The starting design is a nanobody that sits against MoaD, the sulfur carrier subunit of bacterial molybdopterin synthase, with all three of its CDRs touching the target. Every structure here is a model, and every verdict on binding comes from calculation rather than measurement.

Target sequence: MEVKVLYFAKIREELGKNSETIRFTGKTTEDLRVLLKNKYPNLAPIIEISRIAVNGEYYEGPLREGDTVAIIPPVSGG

Starting nanobody: QVQLVESGGGLVQAGGSLRLSCAASGFTVSDFSMGWYRQAPGKEREFVAAISGRRGRTYYADSVKGRFTISRDNAKNTVYLQMNSLKPEDTAVYYCAVTVLYNGRPTGDVLYWGQGTQVTVSS

This is the structural model for those sequences.
């Protein structure tokens, strides 16, 4: 399936991009997290602890074709 | 850089209408949940309305349902808040926000804030 991944905070800064279209064979938000950790090994620790939002809502579970998935690193204080 | 710039605030008599605009740059508004929050003097910032995801589902605080309408124009990368039947208690600074929902409700988590626009409703 194909999803649009949105990057924020430290992940966005380290990657130098706001978004990315990802085509992958997985089905779930956790499958996507694993793919992203493997794609960006230096960011794997922060991706691991990041929250995932799908179409503007916090969500864990099955993804659908064309979903927009935000990777939201934790923010201390604020 | 992500930027949110609000406009359209001002002074209006009770019963009147205003339309707020939030011009976004650095991202596409249809890729997020976009929201409006407001803060009256001496009060905490509170949720007003949100429009979510690519399907554009809308959510409203009970205090504004039936009077306010959130919308967006994807071609202009802009979110709007149409405010009708304004009351003095609607007086506040209104903030555009990139927000996150959970089960259709605001979570209080805001990824980016605008600078705010003042709305003053006179009796």
């Amino acid at each position: 399936m194909e999803v649009k991944v949105l990057y924020f905070a430290k992940i966005r800064e380290e990657l130098g991009k706001n978004s990315e279209t990802i085509r992958f064979t997985g089905k779930t938000t956790e499958d996507l997290r694993v793919l992203l950790k493997n794609k960006y090994p230096n960011l794997a620790p922060i991706i691991e602890i990041s929250r995932i939002a799908v179409n503007g809502e916090y969500y864990e579970g099955p993804l659908r074709e064309g979903d927009t998935v935000a990777i939201i690193p934790p923010v201390s204080g604020g | 850089q992500v930027q949110l710039v609000e406009s359209g605030g001002g002074l209006v008599q009770a019963g009147g209408s205003l339309r707020l605009s939030c011009a976004a740059s650095g991202f596409t508004v249809s890729d997020f949940s976009m929201g409006w929050y407001r803060q009256a003097p001496g009060k905490e910032r509170e949720f007003v309305a949100a429009i979510s995801g690519r399907r554009g589902r809308t959510y409203y605080a009970d205090s504004v349902k039936g009077r306010f309408t959130i919308s967006r124009d994807n071609a202009k990368n802009t979110v709007y808040l149409q405010m009708n039947s304004l009351k003095p208690e609607d007086t506040a600074v209104y903030y555009c926000a990139v927000t996150v929902l959970y089960n259709g409700r605001p979570t209080g988590d805001v990824l980016y804030w605008g600078q705010g626009t003042q709305v003053t409703v006179s009796s």

Numbering runs sequentially along each chain, with no antibody scheme. In CDR1, D31 forms a salt bridge with target K4, F32 rests on target L6, and S33 hydrogen bonds to the backbone of target G56. From CDR2, R54 reaches the backbone of target G66. In CDR3, L101 pairs backbone to backbone with target G56 and Y58, while V100, Y102, T107 and D109 gather around that tyrosine and L111 covers target F8 and I72. Each mutant is made from, and compared with, the best design so far, which I call the template.

The first mutant, D31N in CDR1, leaves computed binding about the same. The aspartate pairs with target K4 and leans on T68, whereas the neutral asparagine only grazes target N55 and T68. The salt bridge seems to add little on balance, perhaps because water competes for both charges. The template keeps D31.

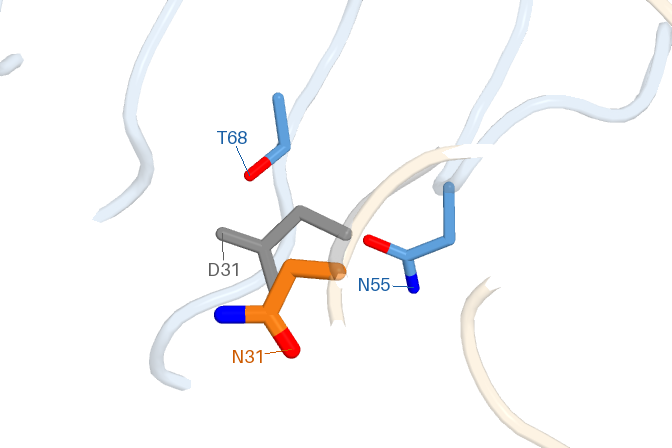
D31N near target N55 and T68, with the old binder laid onto the new pose, the old side chain gray, the new one orange and target residues blue. Each close-up shows one of several predicted models, with close polar atoms joined by dashes; only those that persist from model to model count as bonds in the text.

With R57Y in CDR2 and L111Y in CDR3, computed binding goes down sharply. Binder R57 has no steady contact in the template, while L111 lies on target F8 and I72. The mutant has no reliable pose, so its contacts cannot be read. A hydroxyl might be unwelcome on that greasy patch, but either tyrosine could be responsible, and neither is kept.

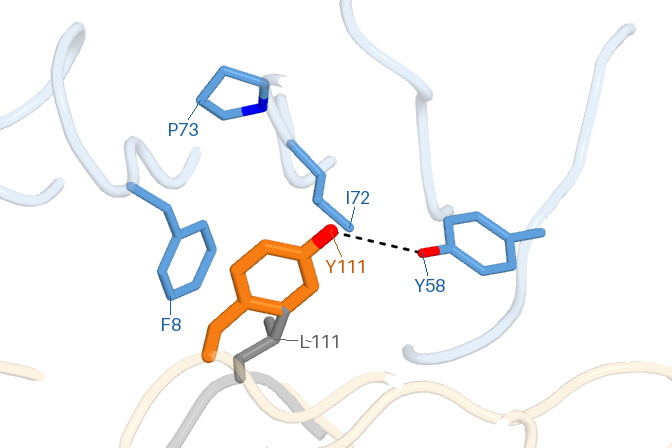
L111Y with target F8, Y58, I72 and P73.

L111F on its own is predicted to bind worse. Phenylalanine is hydrophobic like the leucine that covers target F8 and I72, but larger and flatter. Again the model cannot place the binder with confidence, so all we learn is that the swap does not pay in this background. The starting design remains the template.

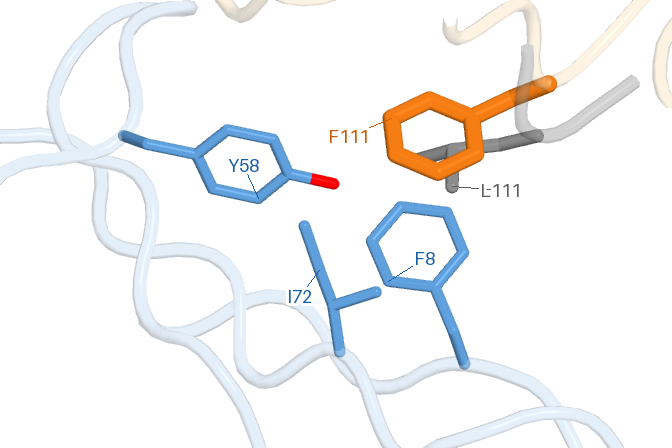
L111F with target F8, Y58 and I72.

Next is Y102E in CDR3, and computed binding goes up. The tyrosine simply rests against target Y58. Glutamate keeps that contact and adds a salt bridge with target R51, which is the likely source of the gain: its carbon chain can lie along the ring while its tip meets a positive charge. This mutant becomes the template.

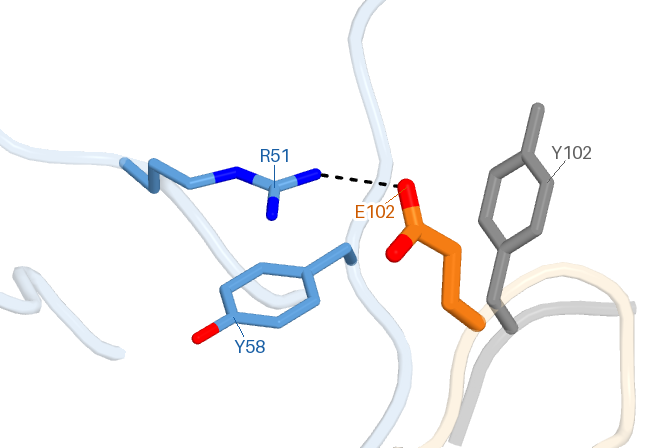
Y102E with target R51 and Y58.

Combining F32L in CDR1, S52T in CDR2 and L111F gives a mutant predicted to bind better. In the template, F32 now only brushes target L6 and G56, whereas leucine settles against F8 and G56. S52 has no steady partner, but threonine, with its extra methyl group, reaches target E57. F111 covers the same target F8 and I72 as the leucine did. Elsewhere, binder Y59 gains a hydrogen bond to target E57, binder Y112 leaves target F8, and binder R55 comes near the like charge of target R64.

Since L111F hurt when tried alone, its effect may depend on its neighbours, or the other replacements may outweigh it. None can be credited separately, and all three go into the template.

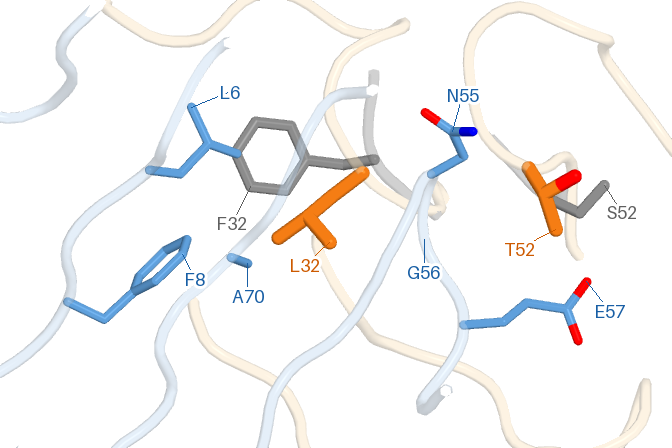
F32L and S52T with target L6, F8, N55, G56, E57 and A70.

The mutant carrying L32I, R54H and L101S is predicted to bind much worse. Isoleucine, which branches closer to the backbone, loses the leucine's contact with target F8 and hardly reaches G56. Histidine rests on target N55, giving up the arginine's hydrogen bond to G66 and its salt bridge with D67. S101 keeps the backbone pairing and adds a hydrogen bond to target G56, but no longer lies against E57. Lost hydrophobic packing is a plausible cause, though the effects cannot be separated. The template stays as it is.

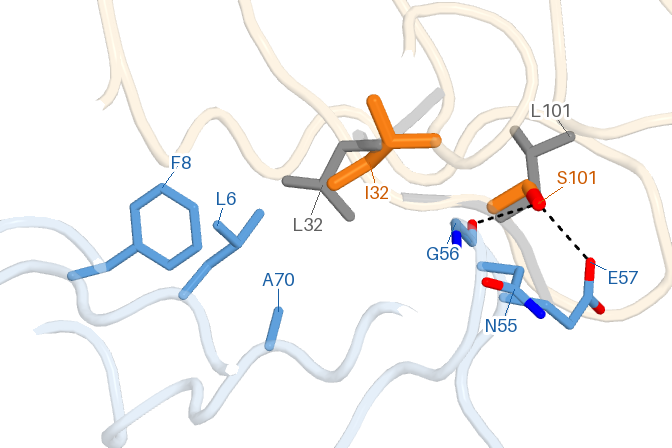
L101S and L32I with target L6, F8, N55, G56, E57 and A70.

When N103V and F111N are made together in CDR3, computed binding goes down a long way, and no trustworthy pose emerges. N103 only skims target E57 in the template, while F111 covers target F8 and I72. I suspect the small polar asparagine is a poor cover for those hydrophobic residues, but the valine may contribute too. Both are discarded.

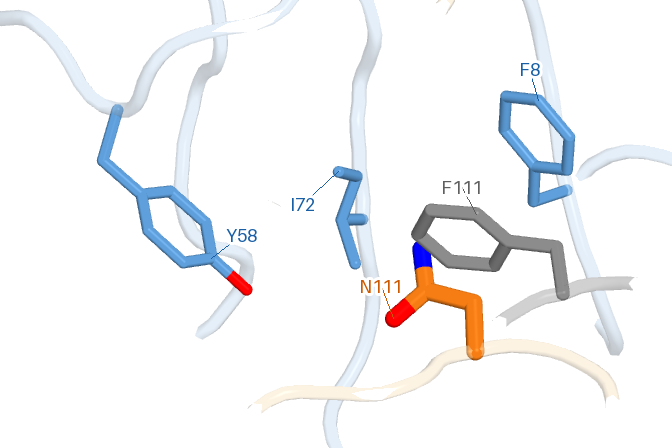
F111N with target F8, Y58 and I72.

L32F and T52S restore two starting residues, and together with L101F they send computed binding down steeply. F32 touches target L6, A53, G56 and A70 but not F8, and S52 loses the threonine's contact with target E57. F101 makes the same backbone bonds and E57 contact as leucine. The contacts do not clearly explain so large a drop, although they show that touching more residues at position 32 guarantees nothing. The template is unchanged.

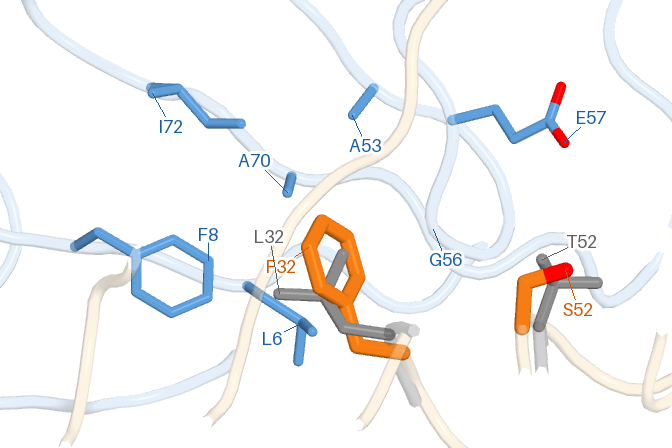
L32F and T52S with target L6, F8, A53, G56, E57, A70 and I72.

Pairing R55Y in CDR2 with V100Q in CDR3 leaves the binder predicted to bind far worse, with its placement uncertain. Removing binder R55 from beside target R64 might be expected to relieve repulsion. However, V100 is tucked against target E57 and Y58, where a longer, polar glutamine may fit badly. Either replacement could be at fault, and neither is carried forward.

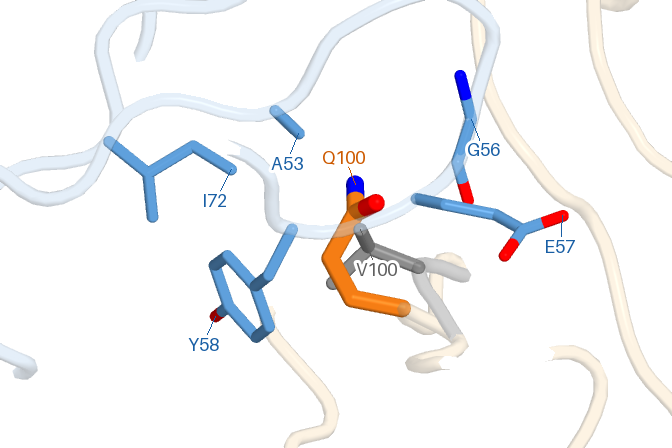
V100Q with target A53, G56, E57, Y58 and I72.

Computed binding goes up with R54N in CDR2 and G108A in CDR3. Asparagine trades the arginine's bonds to target G66 and D67 for a hydrogen bond to target N55, and binder R55 takes over the salt bridge with D67. Binder V100 also reaches target A53 and D109 lies against Y58, while binder Y59 loses its hydrogen bond to target E57. Position 108 has no steady contact before or after, though alanine might stiffen the loop. The reorganized CDR2 is the more visible explanation, but the credit belongs to the pair, which joins the template.

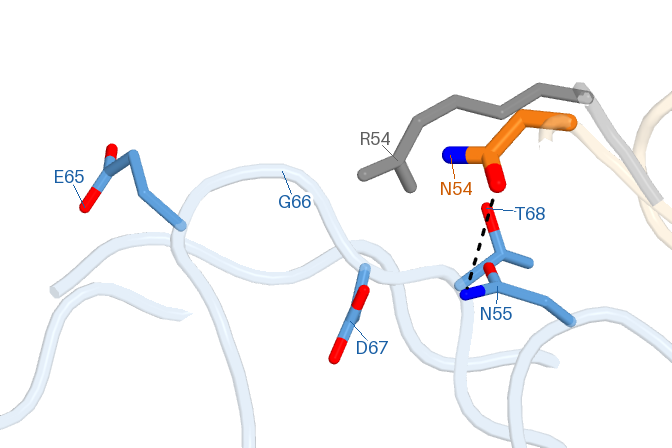
R54N with target N55, E65, G66, D67 and T68.

V100I makes no real difference to computed binding. Isoleucine keeps the valine's contacts with target A53, E57 and Y58 and extends to I72. There appears to be room for another carbon here, but no reward for it, so the template retains valine.

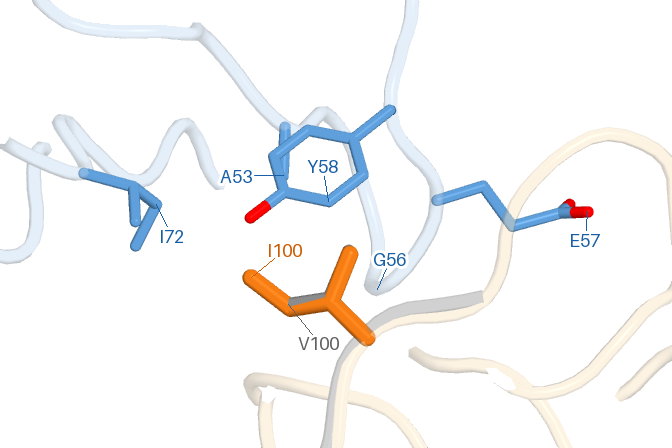
V100I with target A53, G56, E57, Y58 and I72.

After G53Y in CDR2, the nanobody is predicted to bind much worse. The glycine makes a backbone hydrogen bond with the backbone of target N55, and tyrosine merely leans on that residue. Binder S33 also loses its packing on target G56, and T52 comes off target E57. New contacts elsewhere, such as binder Y112 on target F8, do not compensate. Glycine probably permits a close approach that a bulky side chain prevents, and it stays.

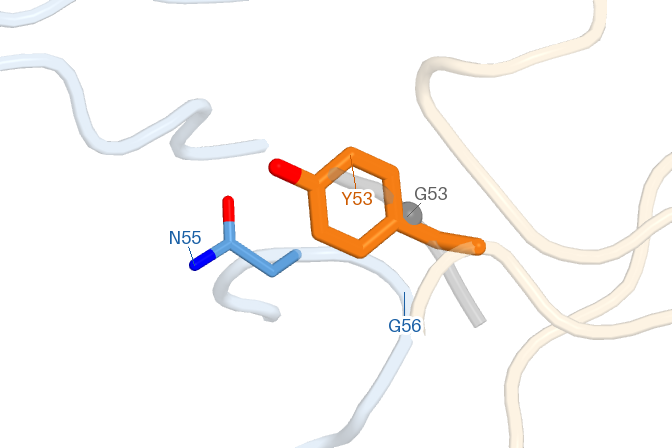
G53Y with target N55 and G56.

For R55Y and Y59R in CDR2 plus L101K in CDR3, computed binding goes down heavily. In the template, R55 lies against target R64 and pairs with D67, Y59 is only just in reach of target E57, and L101 provides the backbone pairing. With no dependable pose, the cause is open. Both mutants containing R55Y fare badly, but neither isolates it. None of these replacements is kept.

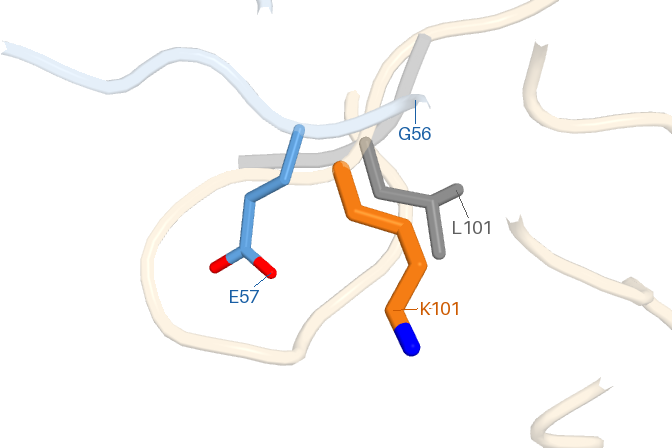
L101K with target G56 and E57.

G53N is predicted to bind worse than the template. Like tyrosine, asparagine touches target N55 but loses the backbone hydrogen bond. Binder R55 also lets go of target D67, and V100 of target A53. The drop is smaller than with tyrosine, yet both results suggest that this position is best left without a side chain. The template keeps its glycine.

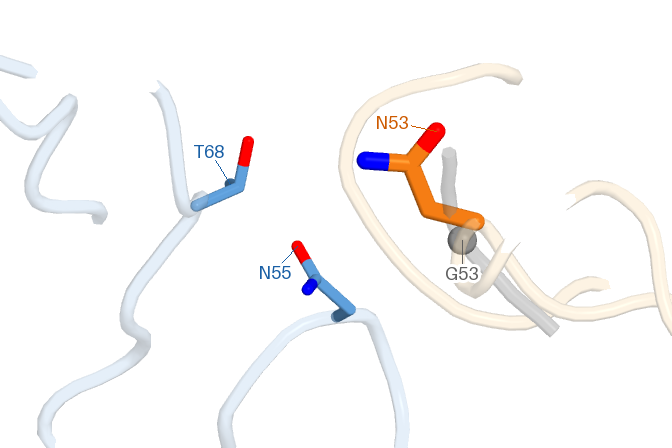
G53N with target N55 and T68.

With S33A, N54H and F111L together, computed binding goes down. Alanine lacks the hydroxyl for serine's hydrogen bond to target G56, and histidine only grazes target N55, to which the asparagine was bonded. The backbone bond from binder G53 disappears too, although T52 gains one to the target N55 backbone. Leucine still covers target F8 and I72, so the disturbed polar contacts are the likelier cause, though that is unproven. The set is dropped.

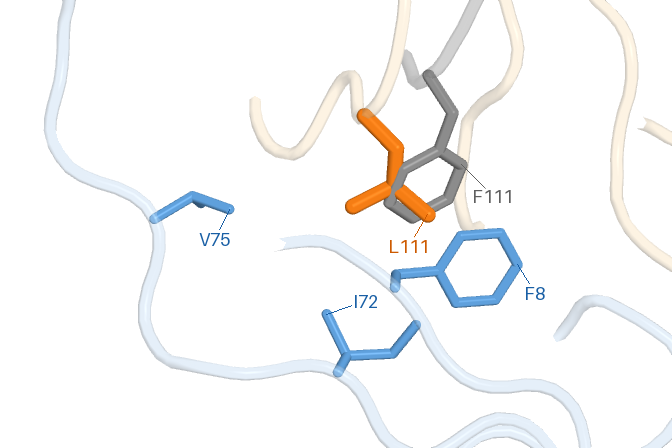
F111L with target F8, I72 and V75.

The S33L mutant is predicted to bind far worse. Leucine still touches target G56 but cannot hydrogen bond to its backbone. Binder G53 loses its bond to target N55, T52 leaves target E57, and D31 slips off target T68. Alanine and leucine both remove the hydroxyl, and leucine's bulk may also push the neighbouring loops away. Serine stays.

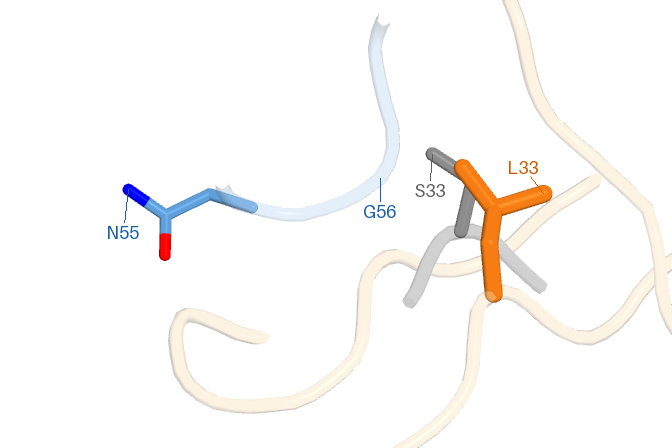
S33L with target N55 and G56.

The best design overall is therefore the template carrying F32L, S52T, R54N, Y102E, G108A and L111F. It is predicted to bind far better than the starting design, and its interface is modelled with confidence.

Final nanobody: QVQLVESGGGLVQAGGSLRLSCAASGFTVSDLSMGWYRQAPGKEREFVAAITGNRGRTYYADSVKGRFTISRDNAKNTVYLQMNSLKPEDTAVYYCAVTVLENGRPTADVFYWGQGTQVTVSS

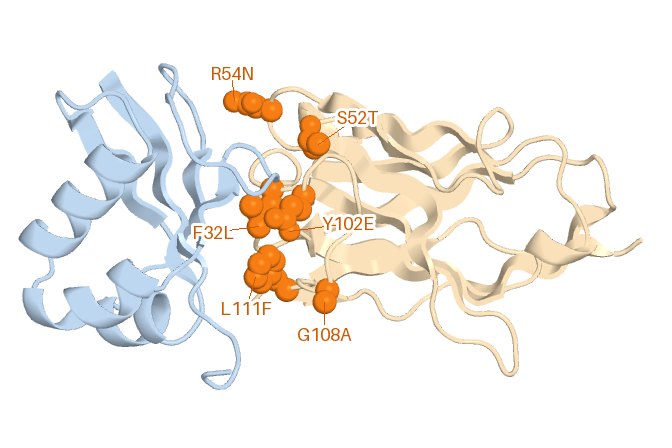
The whole final complex, with the target pale blue, the binder pale orange and side chains that differ from the start as orange spheres.

For this target, the predictions favor a binder that closely follows the stretch from target N55 to Y58. That means glycine at binder position 53, serine at 33 and backbone pairing at 101, where only leucine appears in the improved designs. A compact hydrophobic residue, valine or isoleucine, suits position 100, and glutamate at 102 meets target R51 while joining T107 and D109 around target Y58.

The target's hydrophobic L6, F8 and I72 are best covered by leucine at binder 32 and phenylalanine at 111, though the phenylalanine is favored only in combination. Threonine at 52, asparagine at 54 and arginine at 55 have similarly shared support, facing target E57, N55 and D67 respectively. The charge at binder 31 looks dispensable. The clearest things to avoid are a side chain at 53 and bulk in place of the hydroxyl at 33. Polar residues at 100 or 111 also look risky, although they were only tried alongside other replacements.